The target was 16S rRNA (guanine(966)-N(2))-methyltransferase RsmD from Gammaproteobacteria.

Target sequence: MGGQWRGRKLPVPDSPGLRPTTDRVRETLFNWLAPVIVDAQCLDCFAGSGALGLEALSRYAAGATLIEMDRAVSQQLIKNLATLKAGNARVVNSNAMSFLAQKGTPHNIVFVDPPFRRGLLEETINLLEDNGWLA

Starting nanobody, numbered sequentially along the chain: QVQLVESGGGLVQAGGTLKLSCAASGSIGDFNRMAWYRQAPGKQRELVASITRSGRTYYADSVKGRFTISKDNAENTLYLRMNSLKPEDTAVYYCKAVKGTGVLLSPYWGQGTQVTVSS

A model of the two together, with the target as the first chain:
Amino acid sequence: MGGQWRGRKLPVPDSPGLRPTTDRVRETLFNWLAPVIVDAQCLDCFAGSGALGLEALSRYAAGATLIEMDRAVSQQLIKNLATLKAGNARVVNSNAMSFLAQKGTPHNIVFVDPPFRRGLLEETINLLEDNGWLA
Amino acid sequence: QVQLVESGGGLVQAGGTLKLSCAASGSIGDFNRMAWYRQAPGKQRELVASITRSGRTYYADSVKGRFTISKDNAENTLYLRMNSLKPEDTAVYYCKAVKGTGVLLSPYWGQGTQVTVSS
């Protein structure tokens, strides 16, 4: 991670379907986000290991909500946030479609990286817009 | 960078009709979703209508049956036809477009166009 947690290494569970995000992809994205990430409210819809949501927090986002359906992955995310003393983060162990179907609050930055991008991407965008999750 | 420019606002009598346009600087076929929002003085911005890439539409209850959202991919323009206008429809109307790029979901906003409905 860049930012305040540069060089920290955190456990990642060996869970079926958990997809790694490479350091290069993450670095490129957050270089693009640098002008807008500080004090942003971030939403990571398919958090996985938390690579995107944790990076946002490391770069001084105001907060992050990390949605992850797998219980073991969610528990590791909670543990990693505790290790980092990240009080401005929330792990939601839920199906993303179910969670986003309720009324939300606007988020400045939203990550959508589903395991099956086509189909799920469109449905996720619709829920985000219909229920007020994207500013 | 995407630019959205609204036009077609103005002053209209109650019961009247207006058609708003939102011209995009790039291809609107690339957007996952486009929408109209409005903000009346002293109120929060609210969703009025939206349209997906495939053409599926949504309308707020307050405008159902009176407003129609549409788009023209060849002209790169989003439309809002507003019929049977009421004074409570008075607001600044904003165009919004949403595009997924990699894992980031990017919103784009226009500057707004004023609609005033007189009784």

All structures and changes in binding described here were computed, and none was checked by experiment.

## Trial 1: R56K and L105F

Introduced into the starting design, R56K and L105F were predicted to impair binding severely. In the binder's CDR3, Leu105 had formed a backbone hydrogen bond with target Val110 and nestled among Val110, Val112, Ile125 and Leu134, whereas Arg56 in CDR2 had only grazed target Asn126. The variant could not be placed reliably on the target. A rigid ring may have crowded the leucine's site, but the two substitutions were not tested separately, and both were discarded.

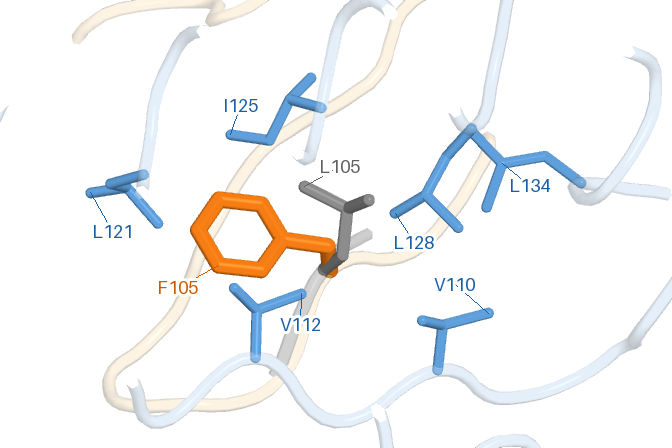
L105F, with the old side chain in gray, the new one in orange, and target residues including Val110, Ile125 and Leu134 in blue. Only one of the repeated predictions is pictured each time, with dashes for its possible hydrogen bonds; the discussion ignores those that don't recur across predictions.

## Trial 2: Y58K

With Y58K, the nanobody was predicted to bind more tightly. Tyr58 in CDR2 had made no lasting contact, but the lysine formed a salt bridge with Asp130 on a target helix. Pairing a flexible, positive side chain with this acid apparently outweighed the loss of a hydrogen bond from binder Arg33 to target Asn126. This variant became the parent sequence, the best design so far and the basis for comparison.

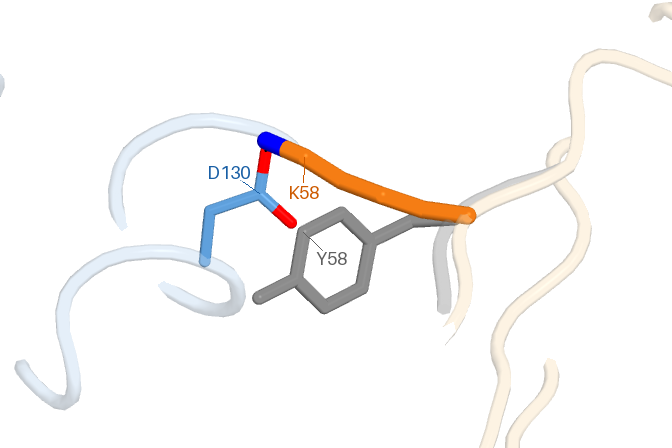
Y58K beside target Asp130.

## Trial 3: G100L and T101E

The predicted effect of G100L with T101E was positive. Neither CDR3 position had touched the target consistently. Leu100 now rested against target Leu121, while Glu101 still had no steady partner. Elsewhere, binder Val98 lost contact with target Leu134, and binder Leu105 with target Val112. Burying nonpolar surface between two leucines is a plausible source of the gain, although neither substitution was isolated. Both entered the parent sequence.

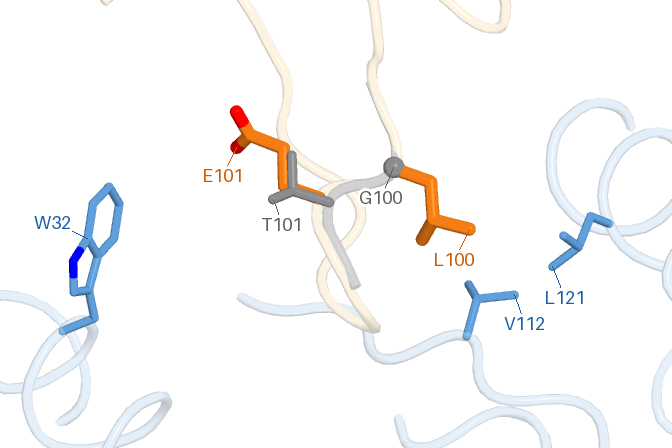
G100L and T101E with target Trp32, Val112 and Leu121.

## Trial 4: V98L

V98L was predicted to improve binding and was carried forward. Valine at this CDR3 position had reached only target Glu129; leucine, one carbon larger, also reached Ile125 and Leu134, probably covering that hydrophobic patch better. Binder Arg33 regained its hydrogen bond to target Asn126, and binder Thr52 and Ser54 made new contacts with target Glu122. Against these gains, binder Lys96 and Pro107 lost their contacts with target Leu134.

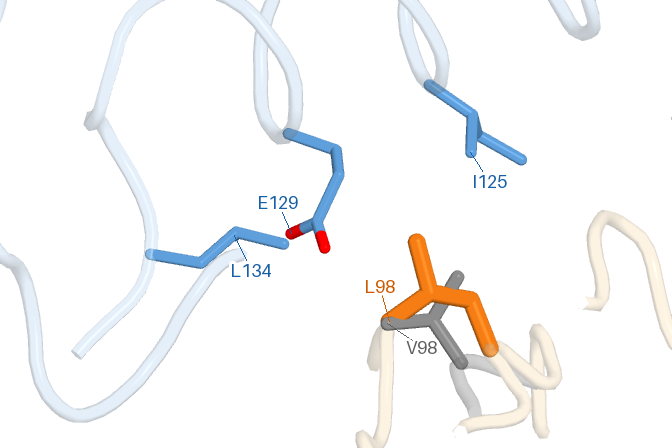
V98L among target Ile125, Glu129 and Leu134.

## Trial 5: L100Y and V103A

The variant carrying L100Y and V103A was predicted to bind more weakly, so the parent sequence stood. Tyr100 stayed against target Leu121 and added a hydrogen bond to the backbone of target Val112. Ala103, also in CDR3, preserved the backbone pairing with Val112 but fell short of target Leu52. Binder Thr52 and Ser54 each lost a hydrogen bond to target Glu122. The new bond thus came with losses elsewhere, and the outcome could not be assigned to either substitution.

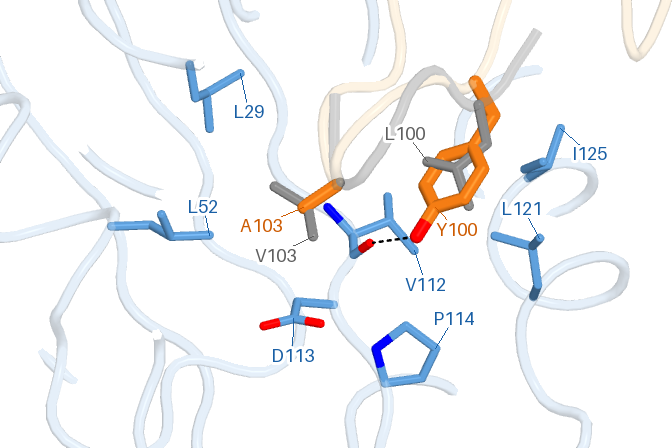
L100Y and V103A with target residues including Leu52, Val112, Asp113 and Leu121.

## Trial 6: V103G

V103G left predicted binding essentially unchanged and was not adopted. Glycine gave up the valine's contacts with target Leu52 and Asp113 but kept the backbone hydrogen bond with target Val112. Binder Leu100 and Leu104 picked up contacts with target Val112 and Leu29, respectively, which may have compensated. Position 103 appeared to contribute mainly through its backbone, which remains available even when the side chain is removed.

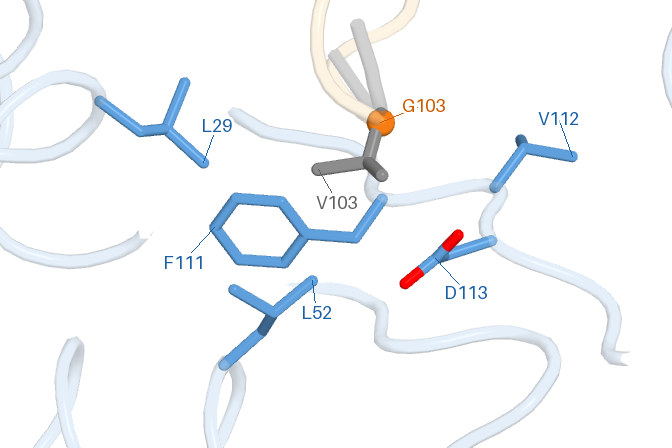
V103G near target Leu52, Val112 and Asp113.

## Trial 7: T52K

T52K had a negative predicted effect and was rejected. Thr52 in CDR2 had touched target Glu122 and formed a hydrogen bond with it. Although a lysine might be expected to pair with that acid, Lys52 lay against target Asn126 instead, and binder Ser54 lost its hydrogen bonds to Glu122. The long side chain probably disrupted a close polar arrangement. Complementary charge is of little use unless the geometry lets the groups meet.

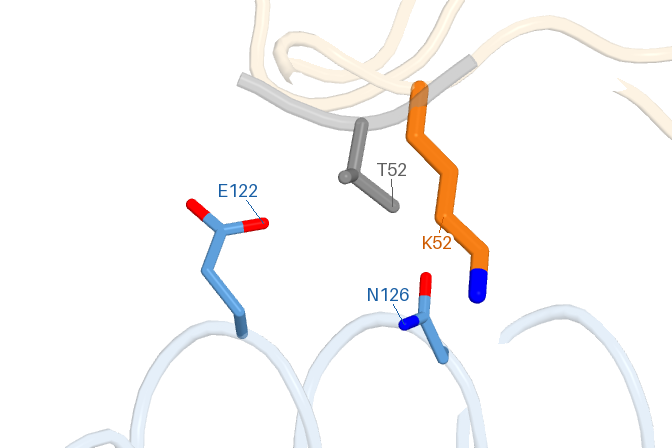
T52K with target Glu122 and Asn126.

## Trial 8: K58F

Binding was predicted to weaken with K58F, and the lysine was retained. Phenylalanine cannot form the salt bridge with target Asp130, and it found no other stable contact. Binder Thr52 and Ser54 also lost contacts with target Glu122. Both aromatic residues seen at position 58 had failed to engage the target, supporting the inference that the lysine's value lay in its charge and reach.

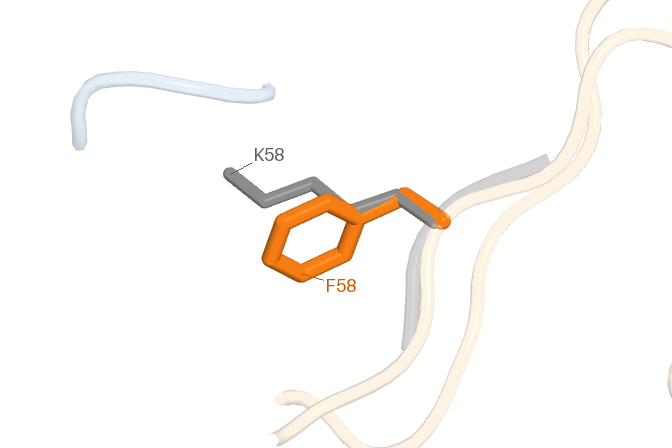
K58F, with the old binder superimposed on the new pose and no target residue near enough to be drawn.

## Trial 9: L105W

L105W was predicted to impair binding greatly and was discarded. Trp105 maintained the backbone hydrogen bond with target Val110 and reached target Leu128, but no longer touched Val112. Binder Thr52 and Ser54 again lost contacts with target Glu122. Position 105 sat between a target strand and the helix bearing Glu122, so accommodating a bulky indole may have unsettled the wider interface. That reading also fits the result with phenylalanine in trial 1.

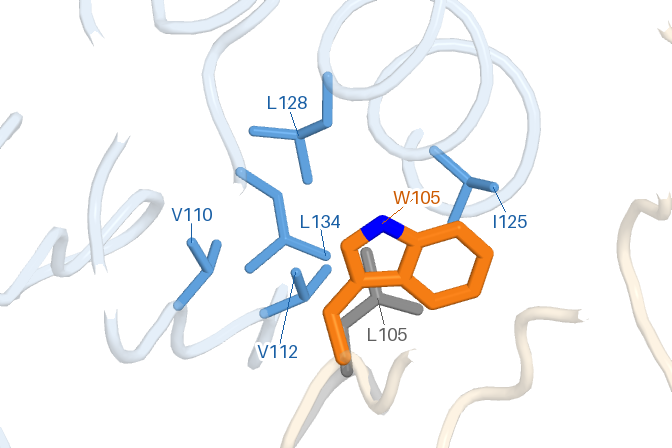
L105W among target Val110, Val112, Ile125, Leu128 and Leu134.

## Trial 10: N32L and L100M

For N32L combined with L100M, the predicted effect was negative, and neither was kept. Leu32 in the binder's CDR1 retained the asparagine's contact with target Ile125 and added Leu121, while Met100 touched target Val112 as well as Leu121. Despite this extra nonpolar contact, binder Thr52 and Ser54 each lost a hydrogen bond to target Glu122. That loss may explain the outcome, though which substitution caused it remained unclear.

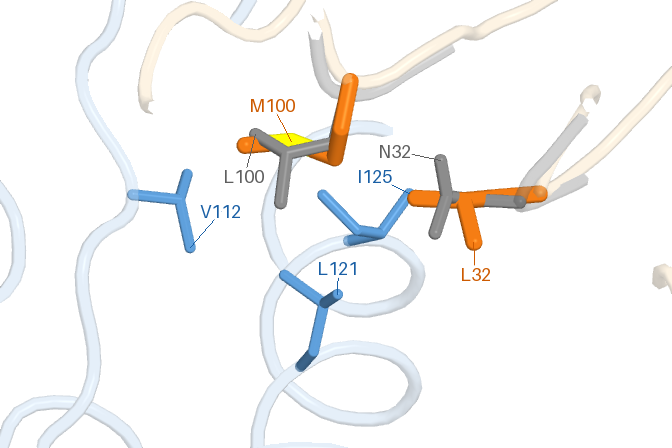
N32L and L100M near target Val112, Leu121 and Ile125.

## Trial 11: L100K and L104F

With L100K and L104F, the nanobody was predicted to bind more weakly, leaving the parent sequence in place. Lys100 still touched target Leu121 and formed a hydrogen bond to the backbone of Val112. At CDR3 position 104, phenylalanine kept contact with target Leu33 but exchanged Phe111 for Trp32 and Ile109. Binder Arg33 gained a salt bridge with target Glu129, while the backbone of binder Ser54 lost its bond to target Glu122. These mixed changes offered no clear explanation.

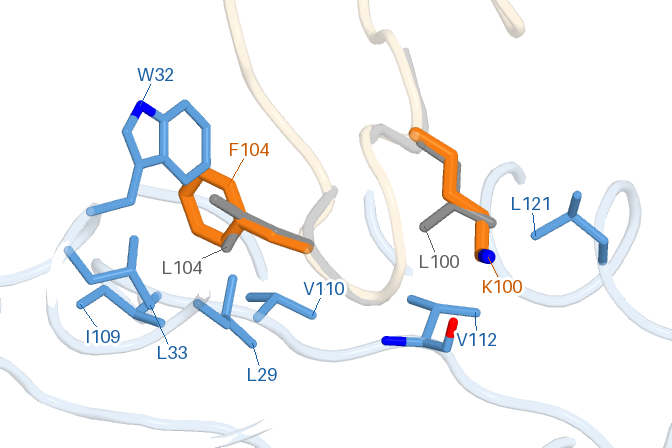
L100K and L104F with target residues including Trp32, Leu33, Ile109, Val112 and Leu121.

## Trial 12: T52Y and V103M

T52Y and V103M together had a strongly negative predicted effect and were dropped. Met103 made the same contacts as valine. Tyr52 still touched target Glu122, but its hydrogen bond went to target Asn126 instead. Binder Arg33 lost its own bond to Asn126, and the backbone of binder Ser54 lost its bond to Glu122. Taken with trial 7, this suggested that large side chains fit poorly at position 52, although a cost from methionine could not be excluded.

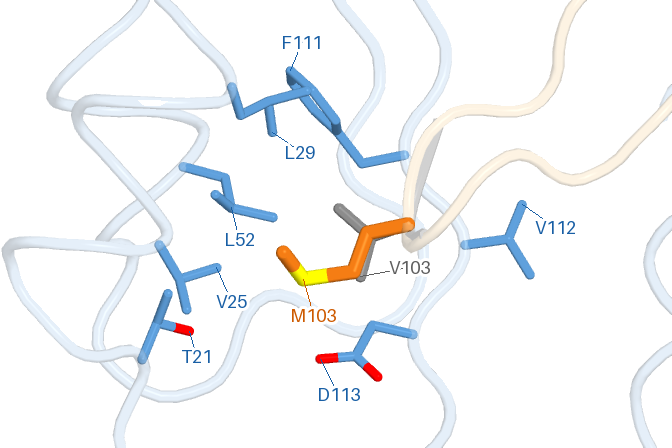
V103M near target Val25, Leu52, Val112 and Asp113.

## Trial 13: R56N and G102L

R56N and G102L were predicted to improve binding, and both joined the parent sequence. Position 56 stayed at the fringe of the interface. In CDR3, Gly102 had only brushed target Val112, whereas Leu102 lay against Thr28, Leu29 and Trp32 on a target helix. Binder Leu104 also gained contact with target Leu29, although binder Val103 lost target Leu52. Covering this largely nonpolar helical face was the likelier source of the gain, but the paired trial could not establish that.

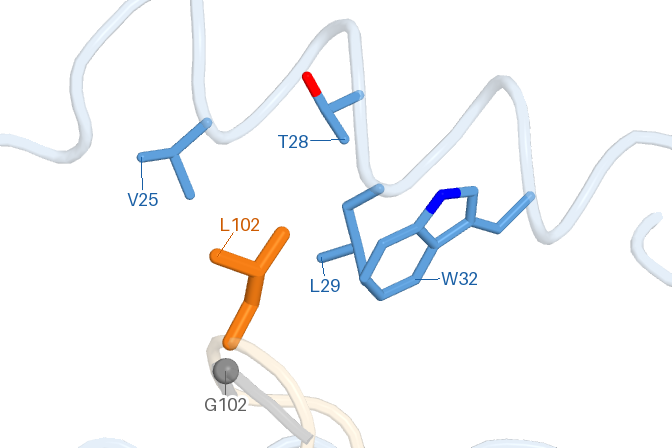
G102L beside target Val25, Thr28, Leu29 and Trp32.

## Trial 14: K58T and L104D

The variant with K58T and L104D was predicted to bind far more weakly and was rejected. Thr58 lost the salt bridge with target Asp130. Leu104 had been seated against target Leu29, Leu33 and Phe111, but aspartate made only glancing contacts in that region. A carboxylate is costly to strip of water, and nonpolar neighbors offer it no compensation. Each substitution removed an interaction, so both probably contributed.

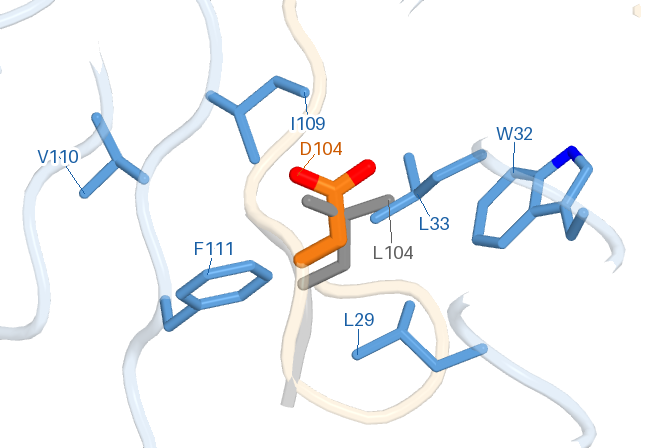
L104D with target residues including Leu29, Trp32, Leu33 and Phe111.

## Trial 15: V103L

The predicted effect of V103L was neutral, and valine remained in the parent sequence. Leu103 preserved the backbone hydrogen bond with target Val112 and the contact with Asp113, and it extended to target Val25 and Leu52. Enlarging this side chain brought no evident benefit, just as removing it in trial 6 had carried no evident cost.

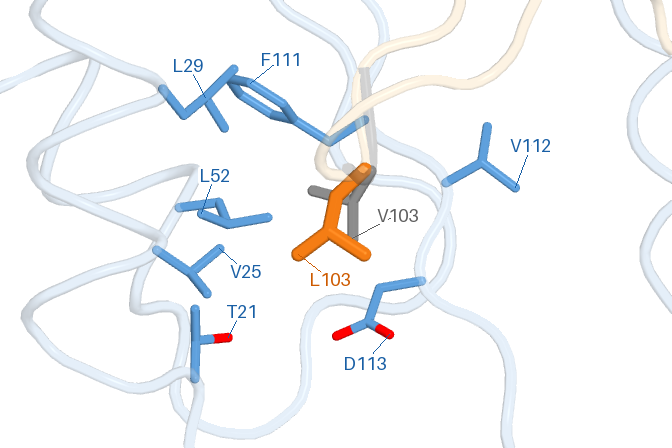
V103L among target Val25, Leu52, Val112 and Asp113.

## Trial 16: F31L and V103G

With F31L and V103G, the nanobody was predicted to bind about as tightly as the parent sequence, and neither substitution was adopted. Position 31 in CDR1 made no persistent target contact as either residue. Gly103 lost contact with target Asp113 but held the backbone bond with target Val112, again suggesting that the main chain mattered most there.

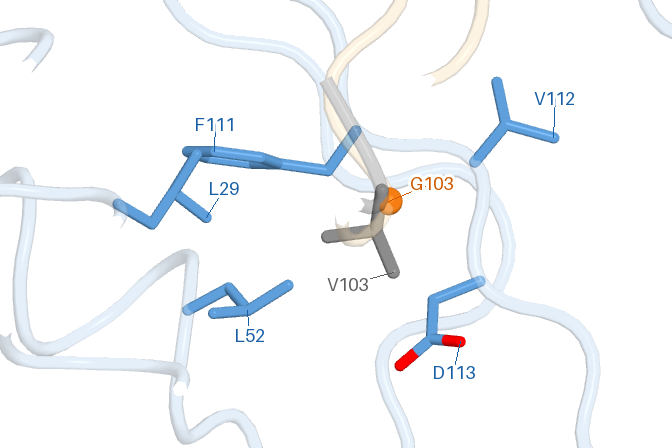
V103G with target residues including Phe111, Val112 and Asp113.

## The resulting design and the target's preferences

The best design came from trial 13 and carried R56N, Y58K, V98L, G100L, T101E and G102L. It was predicted to bind far more tightly than the starting nanobody, with a confidently modelled interface.

Final sequence: QVQLVESGGGLVQAGGTLKLSCAASGSIGDFNRMAWYRQAPGKQRELVASITRSGNTKYADSVKGRFTISKDNAENTLYLRMNSLKPEDTAVYYCKALKLELVLLSPYWGQGTQVTVSS

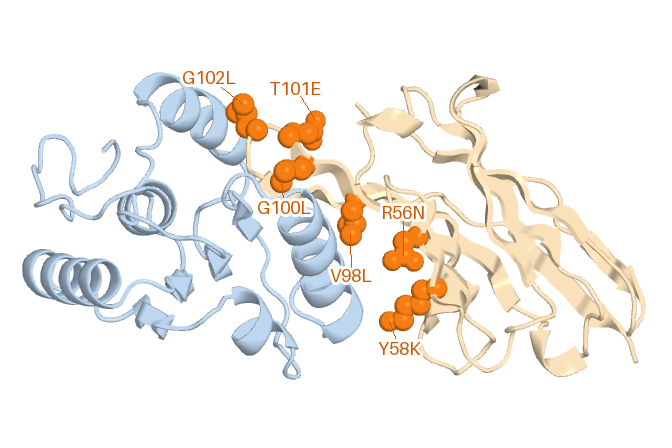
The whole final complex, with the target in pale blue, the binder in pale orange, and side chains that differ from the start as orange spheres.

The predictions favored a CDR3 that paired its backbone with a target strand, through binder positions 103 and 105 to target Val112 and Val110, and covered the surrounding nonpolar surface with leucines. On one side, binder Leu98, Leu100 and Leu105 together met target Leu121, Ile125 and Leu134. On the other, binder Leu102 and Leu104 met target Thr28, Leu29, Trp32, Leu33 and Phe111. Position 103 accepted glycine, valine or leucine about equally.

Along the target's acidic helix, the predictions favored positive and hydrogen-bonding side chains. Binder Arg33 and Lys58 paired with target Asp130, binder Lys96 and Tyr37 with target Glu129, and the binder's small hydroxyl residues Thr52 and Ser54 with target Glu122. Many variants predicted to bind more weakly had lost bonds to Glu122, even when their substitutions lay in another loop.

The predictions argued against long or bulky residues at binder position 52, loss of the positive charge at 58, and aromatic bulk at 105. On the less direct evidence of paired substitutions, they also favored keeping leucine at 100 and 104, and especially avoiding an acid at 104.